# Shaping a nanobody against a Larkinella LytTR-type protein

The target is an HTH LytTR-type domain-containing protein from Larkinella, possibly just one domain of it: MESTLVTHLSGWGNYTRIHYADGKEKVVCRTLKRALAKTPFSHFIRIHRKTAVNPFFVARIRWPANAQAGSARCIIKGSASPGGQSLTVSRRRIALVRRQFDQYHHVADGHS

The starting binder is a nanobody (VHH): QVQLVESGGGLVQAGGSLRLACIASGRISSNTGMAWFRQAPGKEREFVAAILRGGAVTYYGESVKGRFTISRDNAKNTVYLQMNRLKPEDTAVYFCAARGLRYDSDDDTELVYFWGQGTQVTVSS

Numbering is sequential along each chain, not by an antibody scheme. Initially, binder Phe47, Ala50, Leu52 and Tyr59 surround target Phe56, while the CDR3 loop pairs its backbone with target Ala59, Ile61 and Trp63. All structures and binding effects here are computed, not measured.

## Trial 1

Problem: In CDR3, Leu101 contacts target Asp102, and Leu111 lies against target Val58, Ala59 and Phe101, pairing backbones with Ala59. CDR1 Ile28 has no stable contact. Is there any binding benefit from I28F+L101P+L111F?

Solution: None; it is a large predicted liability, so the start remains the running best. No reliable complex emerges to show which change is responsible.

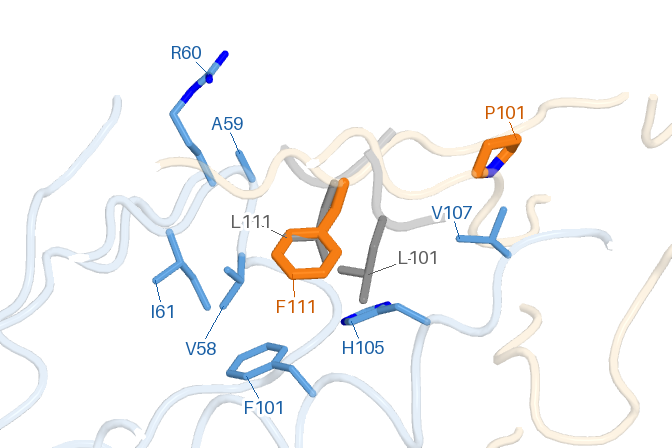
L111F and L101P near target Val58, Ala59 and Phe101, with old side chains gray, new ones orange and target residues blue. Here and below, any dashes link polar atoms that lie close in one sampled model; some don't hold up in repeat predictions, and the text doesn't count them.

## Trial 2

Problem: CDR3 Asp107 shares a backbone hydrogen bond with target Trp63. Does D107T affect binding?

Solution: It seems to: predicted binding improves, making this the running best. Thr107 keeps the bond and meets target Ala65, whose methyl group may suit threonine better than a carboxylate. The pose also shifts, bringing binder Val2, Arg53 and Arg99 to target His105, Ser42 and Tyr104, respectively.

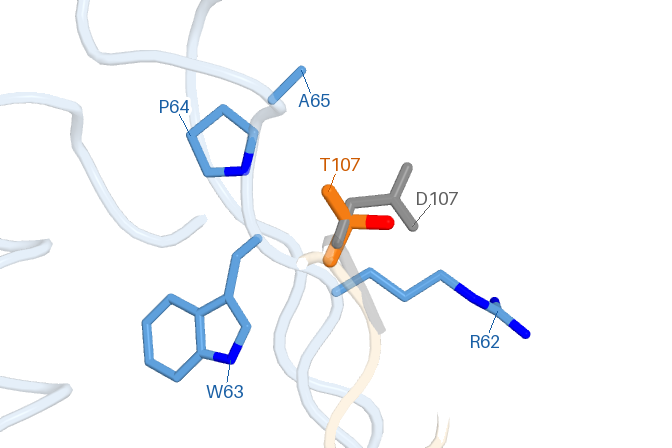
D107T beside target Trp63 and Ala65.

## Trial 3

Problem: CDR2 Tyr59 hydrogen-bonds to target His43 and Asn54 and rests on Phe56. In CDR3, Asp104 salt-bridges target Arg60, and Tyr113 grazes target Phe56. Does Y59N+D104L+Y113F make a better binder?

Solution: No, a worse one is predicted, and it is dropped. Phe113 settles against target Phe56, but the salt bridge disappears and Asn59 only brushes target Leu5. Losing the tyrosine's contacts is a plausible cause, though not isolated here.

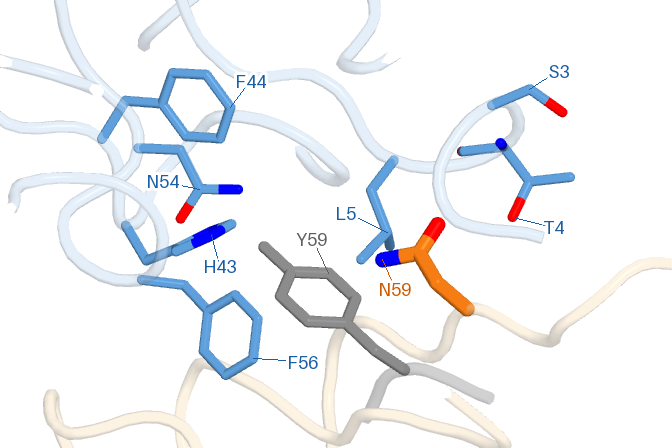
Y59N near target Leu5, His43, Asn54 and Phe56.

## Trial 4

Problem: CDR1 Thr32 skims target Gln103 to His105, and CDR3 Asp106 skims target Trp63 and Arg98. Binder Leu111 sits among target Val58, Ala59, Phe101 and Tyr104. Is it true that T32S+D106S+L111P would impair recognition?

Solution: True, predicted recognition suffers greatly, and the changes are discarded. No dependable pose is found. Proline lacks an amide hydrogen, so it may break the backbone pairing with target Ala59.

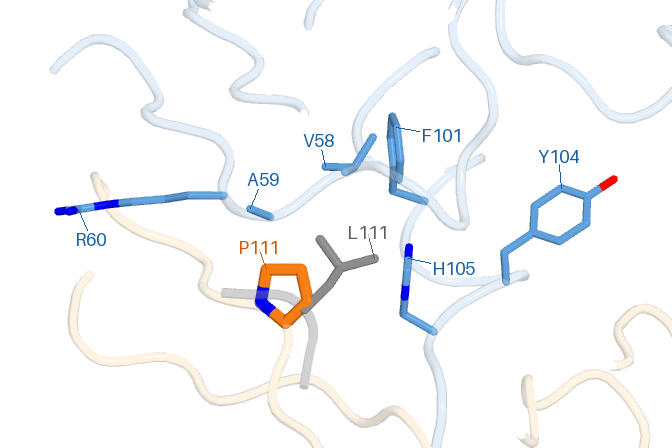
L111P among target Val58, Ala59, Phe101 and Tyr104.

## Trial 5

Problem: Binder Leu111 still occupies that largely nonpolar patch. Is L111I worth making?

Solution: Not for binding; little difference is expected, and leucine stays. Ile111 preserves the target Val58 and Ala59 contacts, backbone bond included, but trades target Phe101 and Tyr104 for His105, apparently an even exchange.

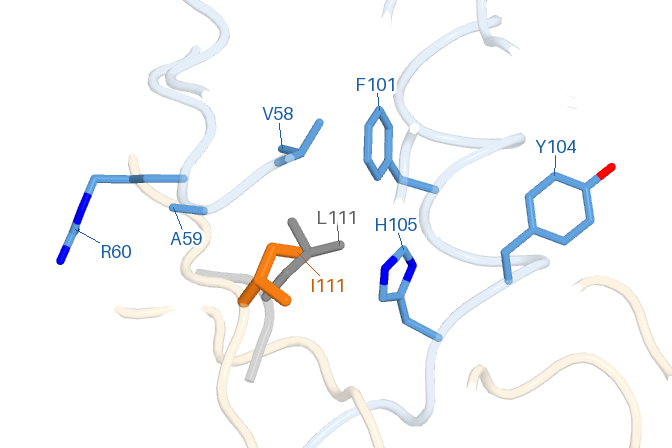
L111I near target Val58, Ala59 and His105.

## Trial 6

Problem: CDR2 Arg53 hydrogen-bonds to target Ser42 and contacts His43, while CDR3 Asp108 salt-bridges target Arg60. Binder Thr32 skims target Gln103 to His105, and CDR3 Val112 skims target Val107. What happens with T32N+R53K+D108E+V112I?

Solution: Predicted binding decreases, so the running best stands. Asn32 bonds to the target His105 backbone, Glu108 keeps the bridge, and Ile112 remains peripheral. Lys53 loses the hydrogen bond and most of the packing, and binder Tyr59 leaves target Phe56; these losses may outweigh the gain.

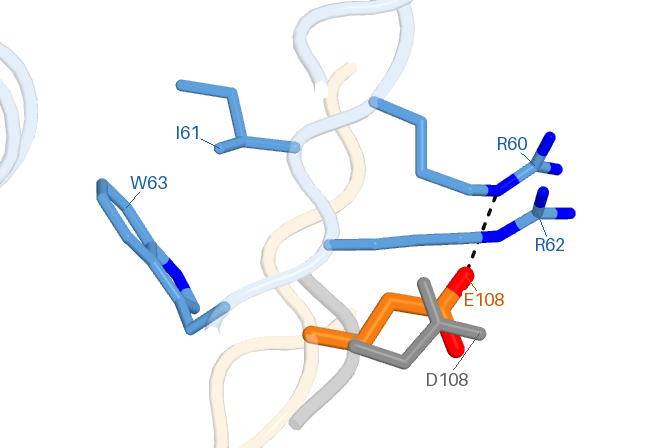
D108E beside target Arg60 and Arg62.

## Trial 7

Problem: Binder Tyr59 spans target His43, Asn54 and Phe56. Is there any benefit from Y59S?

Solution: None; predicted binding is far worse, and tyrosine stays. Ser59 makes no lasting contact, and the pose moves. Serine offers a hydroxyl, but probably lacks the reach and packing surface that the ring supplies.

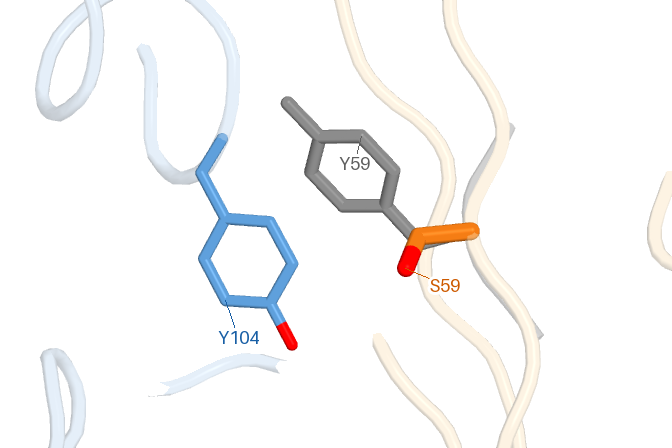
Y59S with target Tyr104, the old binder overlaid on the new pose.

## Trial 8

Problem: CDR1 Ser29 rests against target Gln103. Does S29D affect binding?

Solution: It seems to: modelled binding weakens, and serine stays. Asp29 loses the contact, and the binder shifts, giving up its Val2 contact with target His105 and its Arg53 bond to target Ser42. A larger, charged group may fit poorly here.

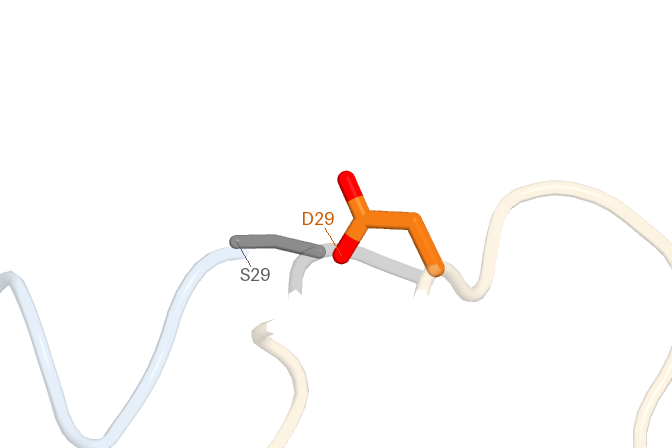
S29D, with the old binder overlaid on the new pose and no target residue near enough to draw.

## Trial 9

Problem: CDR3 Arg102 only brushes target Val107 and His111. Does R102Y make a better binder?

Solution: No, a worse one is predicted, so arginine stays. Tyr102 contacts target Asp109 and Gly110 and hydrogen-bonds to His111, but binder Val2, Arg53 and Arg99 lose the contacts gained in Trial 2. The new interactions perhaps fail to repay those losses.

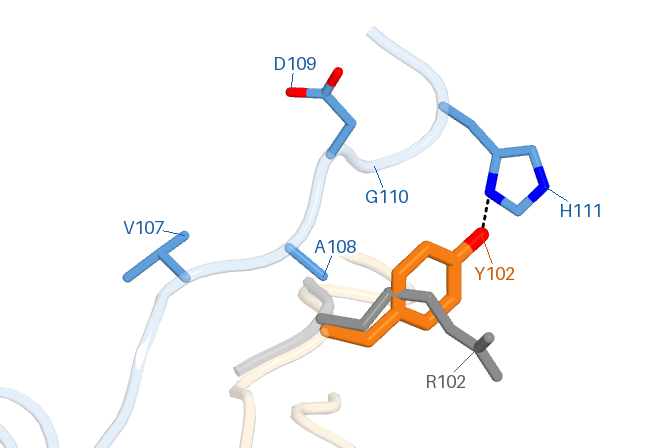
R102Y near target Asp109, Gly110 and His111.

## Trial 10

Problem: In CDR1, Thr32 grazes target Gln103 to His105, and Gly33 has no stable contact. Binder Asp104 salt-bridges target Arg60. Is it true that T32N+G33P+D104L would impair recognition?

Solution: Not true; predicted recognition improves, and all three changes are kept. Asn32 bonds to the target His106 backbone and Pro33 meets target His105, although Leu104 forfeits the bridge. T32N and D104L each appear in an earlier losing set, so proline may matter, perhaps by stiffening CDR1, but its effect is not isolated.

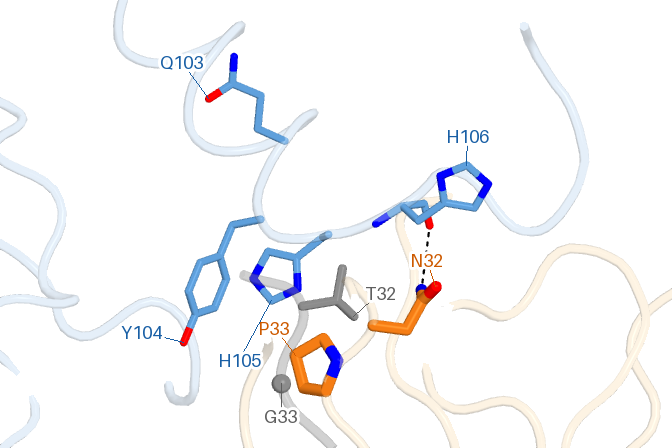
T32N and G33P beside target Tyr104, His105 and His106.

## Trial 11

Problem: Binder Asn32 and Pro33 hold those new contacts, while Leu111 touches target Val58, Ala59 and His105. Is N32H+P33G+L111P worth making?

Solution: Probably not; binding is predicted to fall sharply, and the set is rejected. As in Trial 4, no credible complex forms. That casts suspicion on Pro111, though the CDR1 changes could contribute.

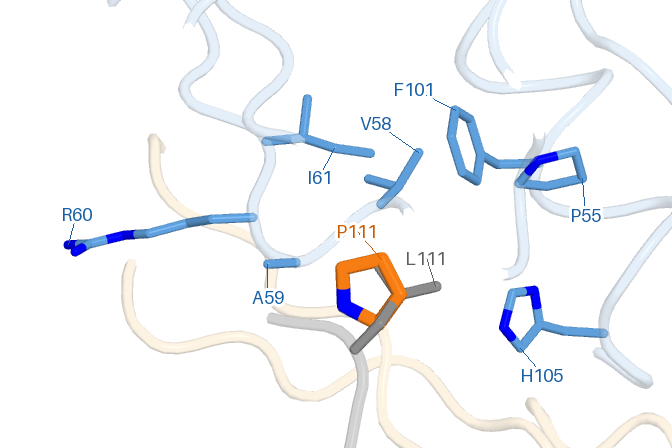
L111P near target Val58, Ala59 and His105.

## Trial 12

Problem: Binder Leu111 retains those contacts and its backbone bond to target Ala59. What happens with L111I on the present running best?

Solution: Predicted binding increases, and the change is kept. Ile111 preserves the bond and nestles against target Val58, Ala59, Arg60, Phe101 and Tyr104. The same change is neutral in Trial 5, suggesting that the Trial 10 changes let its branched shape fit better.

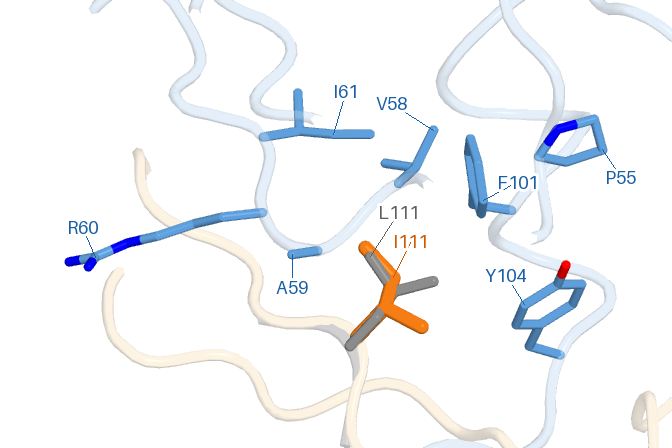
L111I among target Val58, Ala59, Arg60, Phe101 and Tyr104.

## Trial 13

Problem: CDR2 Val57 contacts target His43. In CDR3, Tyr103 packs against and hydrogen-bonds to target His106, Thr109 bonds to target Ile61 and Trp63, and Glu110 grazes target Ala59 and Arg60. Is there any benefit from V57I+Y103M+T109D+E110I?

Solution: None; the set is a predicted liability and is dropped. Ile57 and Asp109 keep their partners, and Ile110 leans on target Arg60. Met103, lacking ring and hydroxyl, loses target His106, which may explain the decline.

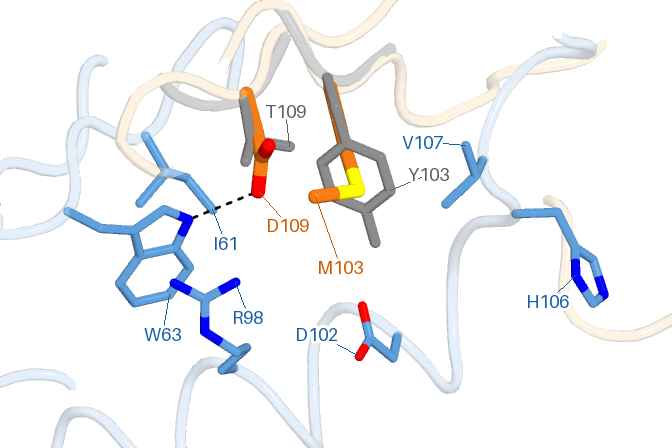
T109D and Y103M near target Ile61, Trp63 and His106.

## Trial 14

Problem: In CDR2, Arg53 now hydrogen-bonds to target Gln103, and Ala56 has no stable contact. Binder Val112 and Tyr113 skim target Val107 and Phe56, respectively. Does R53L+A56S+V112I+Y113F affect binding?

Solution: It seems to: computed binding improves, giving a new running best. Leu53 meets target His43, Ile112 meets target Val107, and Phe113 covers target Met1 and Phe56, while binder Ser56 stays free. Broader nonpolar packing probably helps, though no single change can be credited.

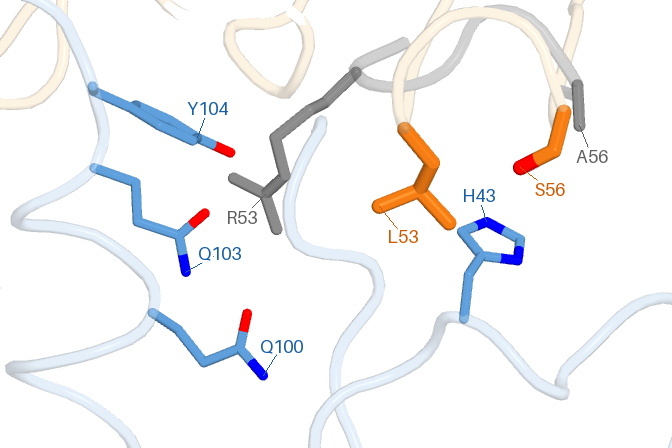
R53L and A56S near target His43 and Gln103.

## Trial 15

Problem: Binder Asn32 rests on target Tyr104 and bonds to the target His105 backbone. Does N32Y make a better binder?

Solution: No, a far worse one is predicted, and asparagine stays. Tyr32 contacts target His105 and His106 without the hydrogen bond, and binder Phe114 loses target His105. A compact amide likely suits this backbone better than a bulky ring.

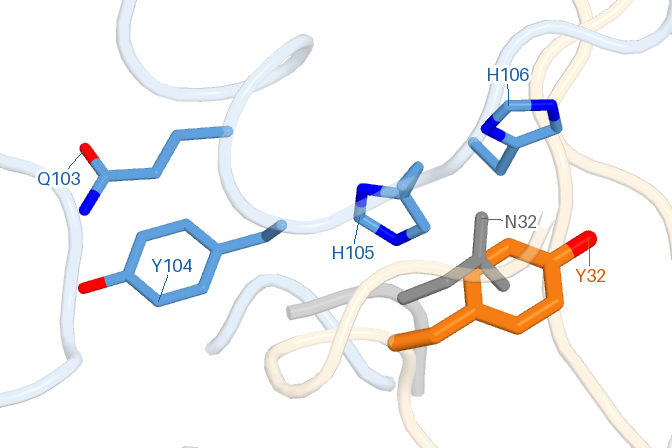
N32Y beside target Tyr104, His105 and His106.

## Trial 16

Problem: CDR3 Gly100 grazes target His105 and Val107. Binder Leu101 pairs backbones with both and contacts target Phe101, Tyr104 and His106. Binder Tyr103 hydrogen-bonds to target Asp102 and His106. Is it true that G100M+L101I+Y103K would impair recognition?

Solution: Not true; predicted recognition stays about steady, and the running best stands. Met100 adds packing against target His105 and Val107, Ile101 keeps leucine's contacts, and Lys103 salt-bridges target Asp102. Binder Phe114 loses target His105 and Val107, possibly cancelling the gains.

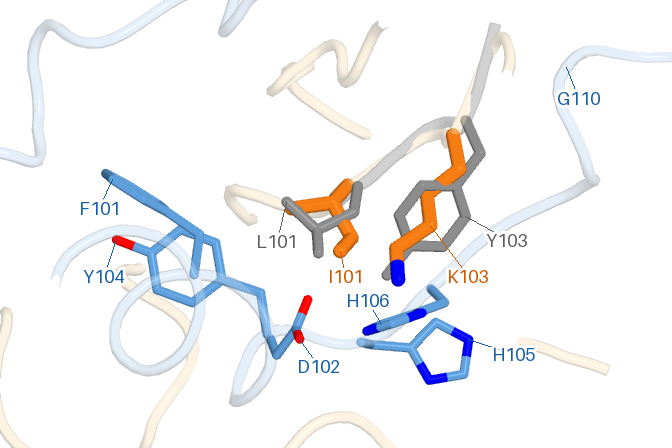
L101I and Y103K near target Phe101, Asp102 and His106.

## What this target wants

The best design comes from Trial 14 and carries T32N+G33P+R53L+A56S+D104L+D107T+L111I+V112I+Y113F. Its interface is confidently modelled, and its predicted binding far exceeds that of the start.

Final sequence: QVQLVESGGGLVQAGGSLRLACIASGRISSNNPMAWFRQAPGKEREFVAAILLGGSVTYYGESVKGRFTISRDNAKNTVYLQMNRLKPEDTAVYFCAARGLRYLSDTDTEIIFFWGQGTQVTVSS

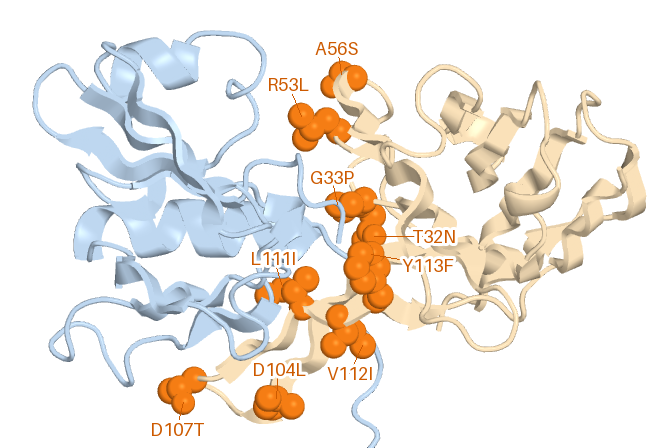
The final complex, with the target pale blue, the binder pale orange and side chains that differ from the start as orange spheres.

The predictions favor surrounding target Phe56 with nonpolar and aromatic side chains at binder positions 33, 47, 50, 52, 59 and 113. Tyrosine suits position 59, where it also hydrogen-bonds to target His43 and Asn54.

Along the target strand from Ala59 to Trp63, they favor backbone pairing through binder positions 107, 109 and 111, with threonine at 107 and a branched aliphatic residue at 111, preferably isoleucine in the final setting. The target loop from Tyr104 to Val107 suits a small amide at binder position 32 and aliphatic side chains at 101 and 112.

They disfavor serine at binder position 59, aspartate at 29 and tyrosine at 32 or 102. Proline or phenylalanine at 111 is also suspect, though tried only alongside other changes. Extra contacts at one position do not guarantee better predicted binding when established ones are lost elsewhere.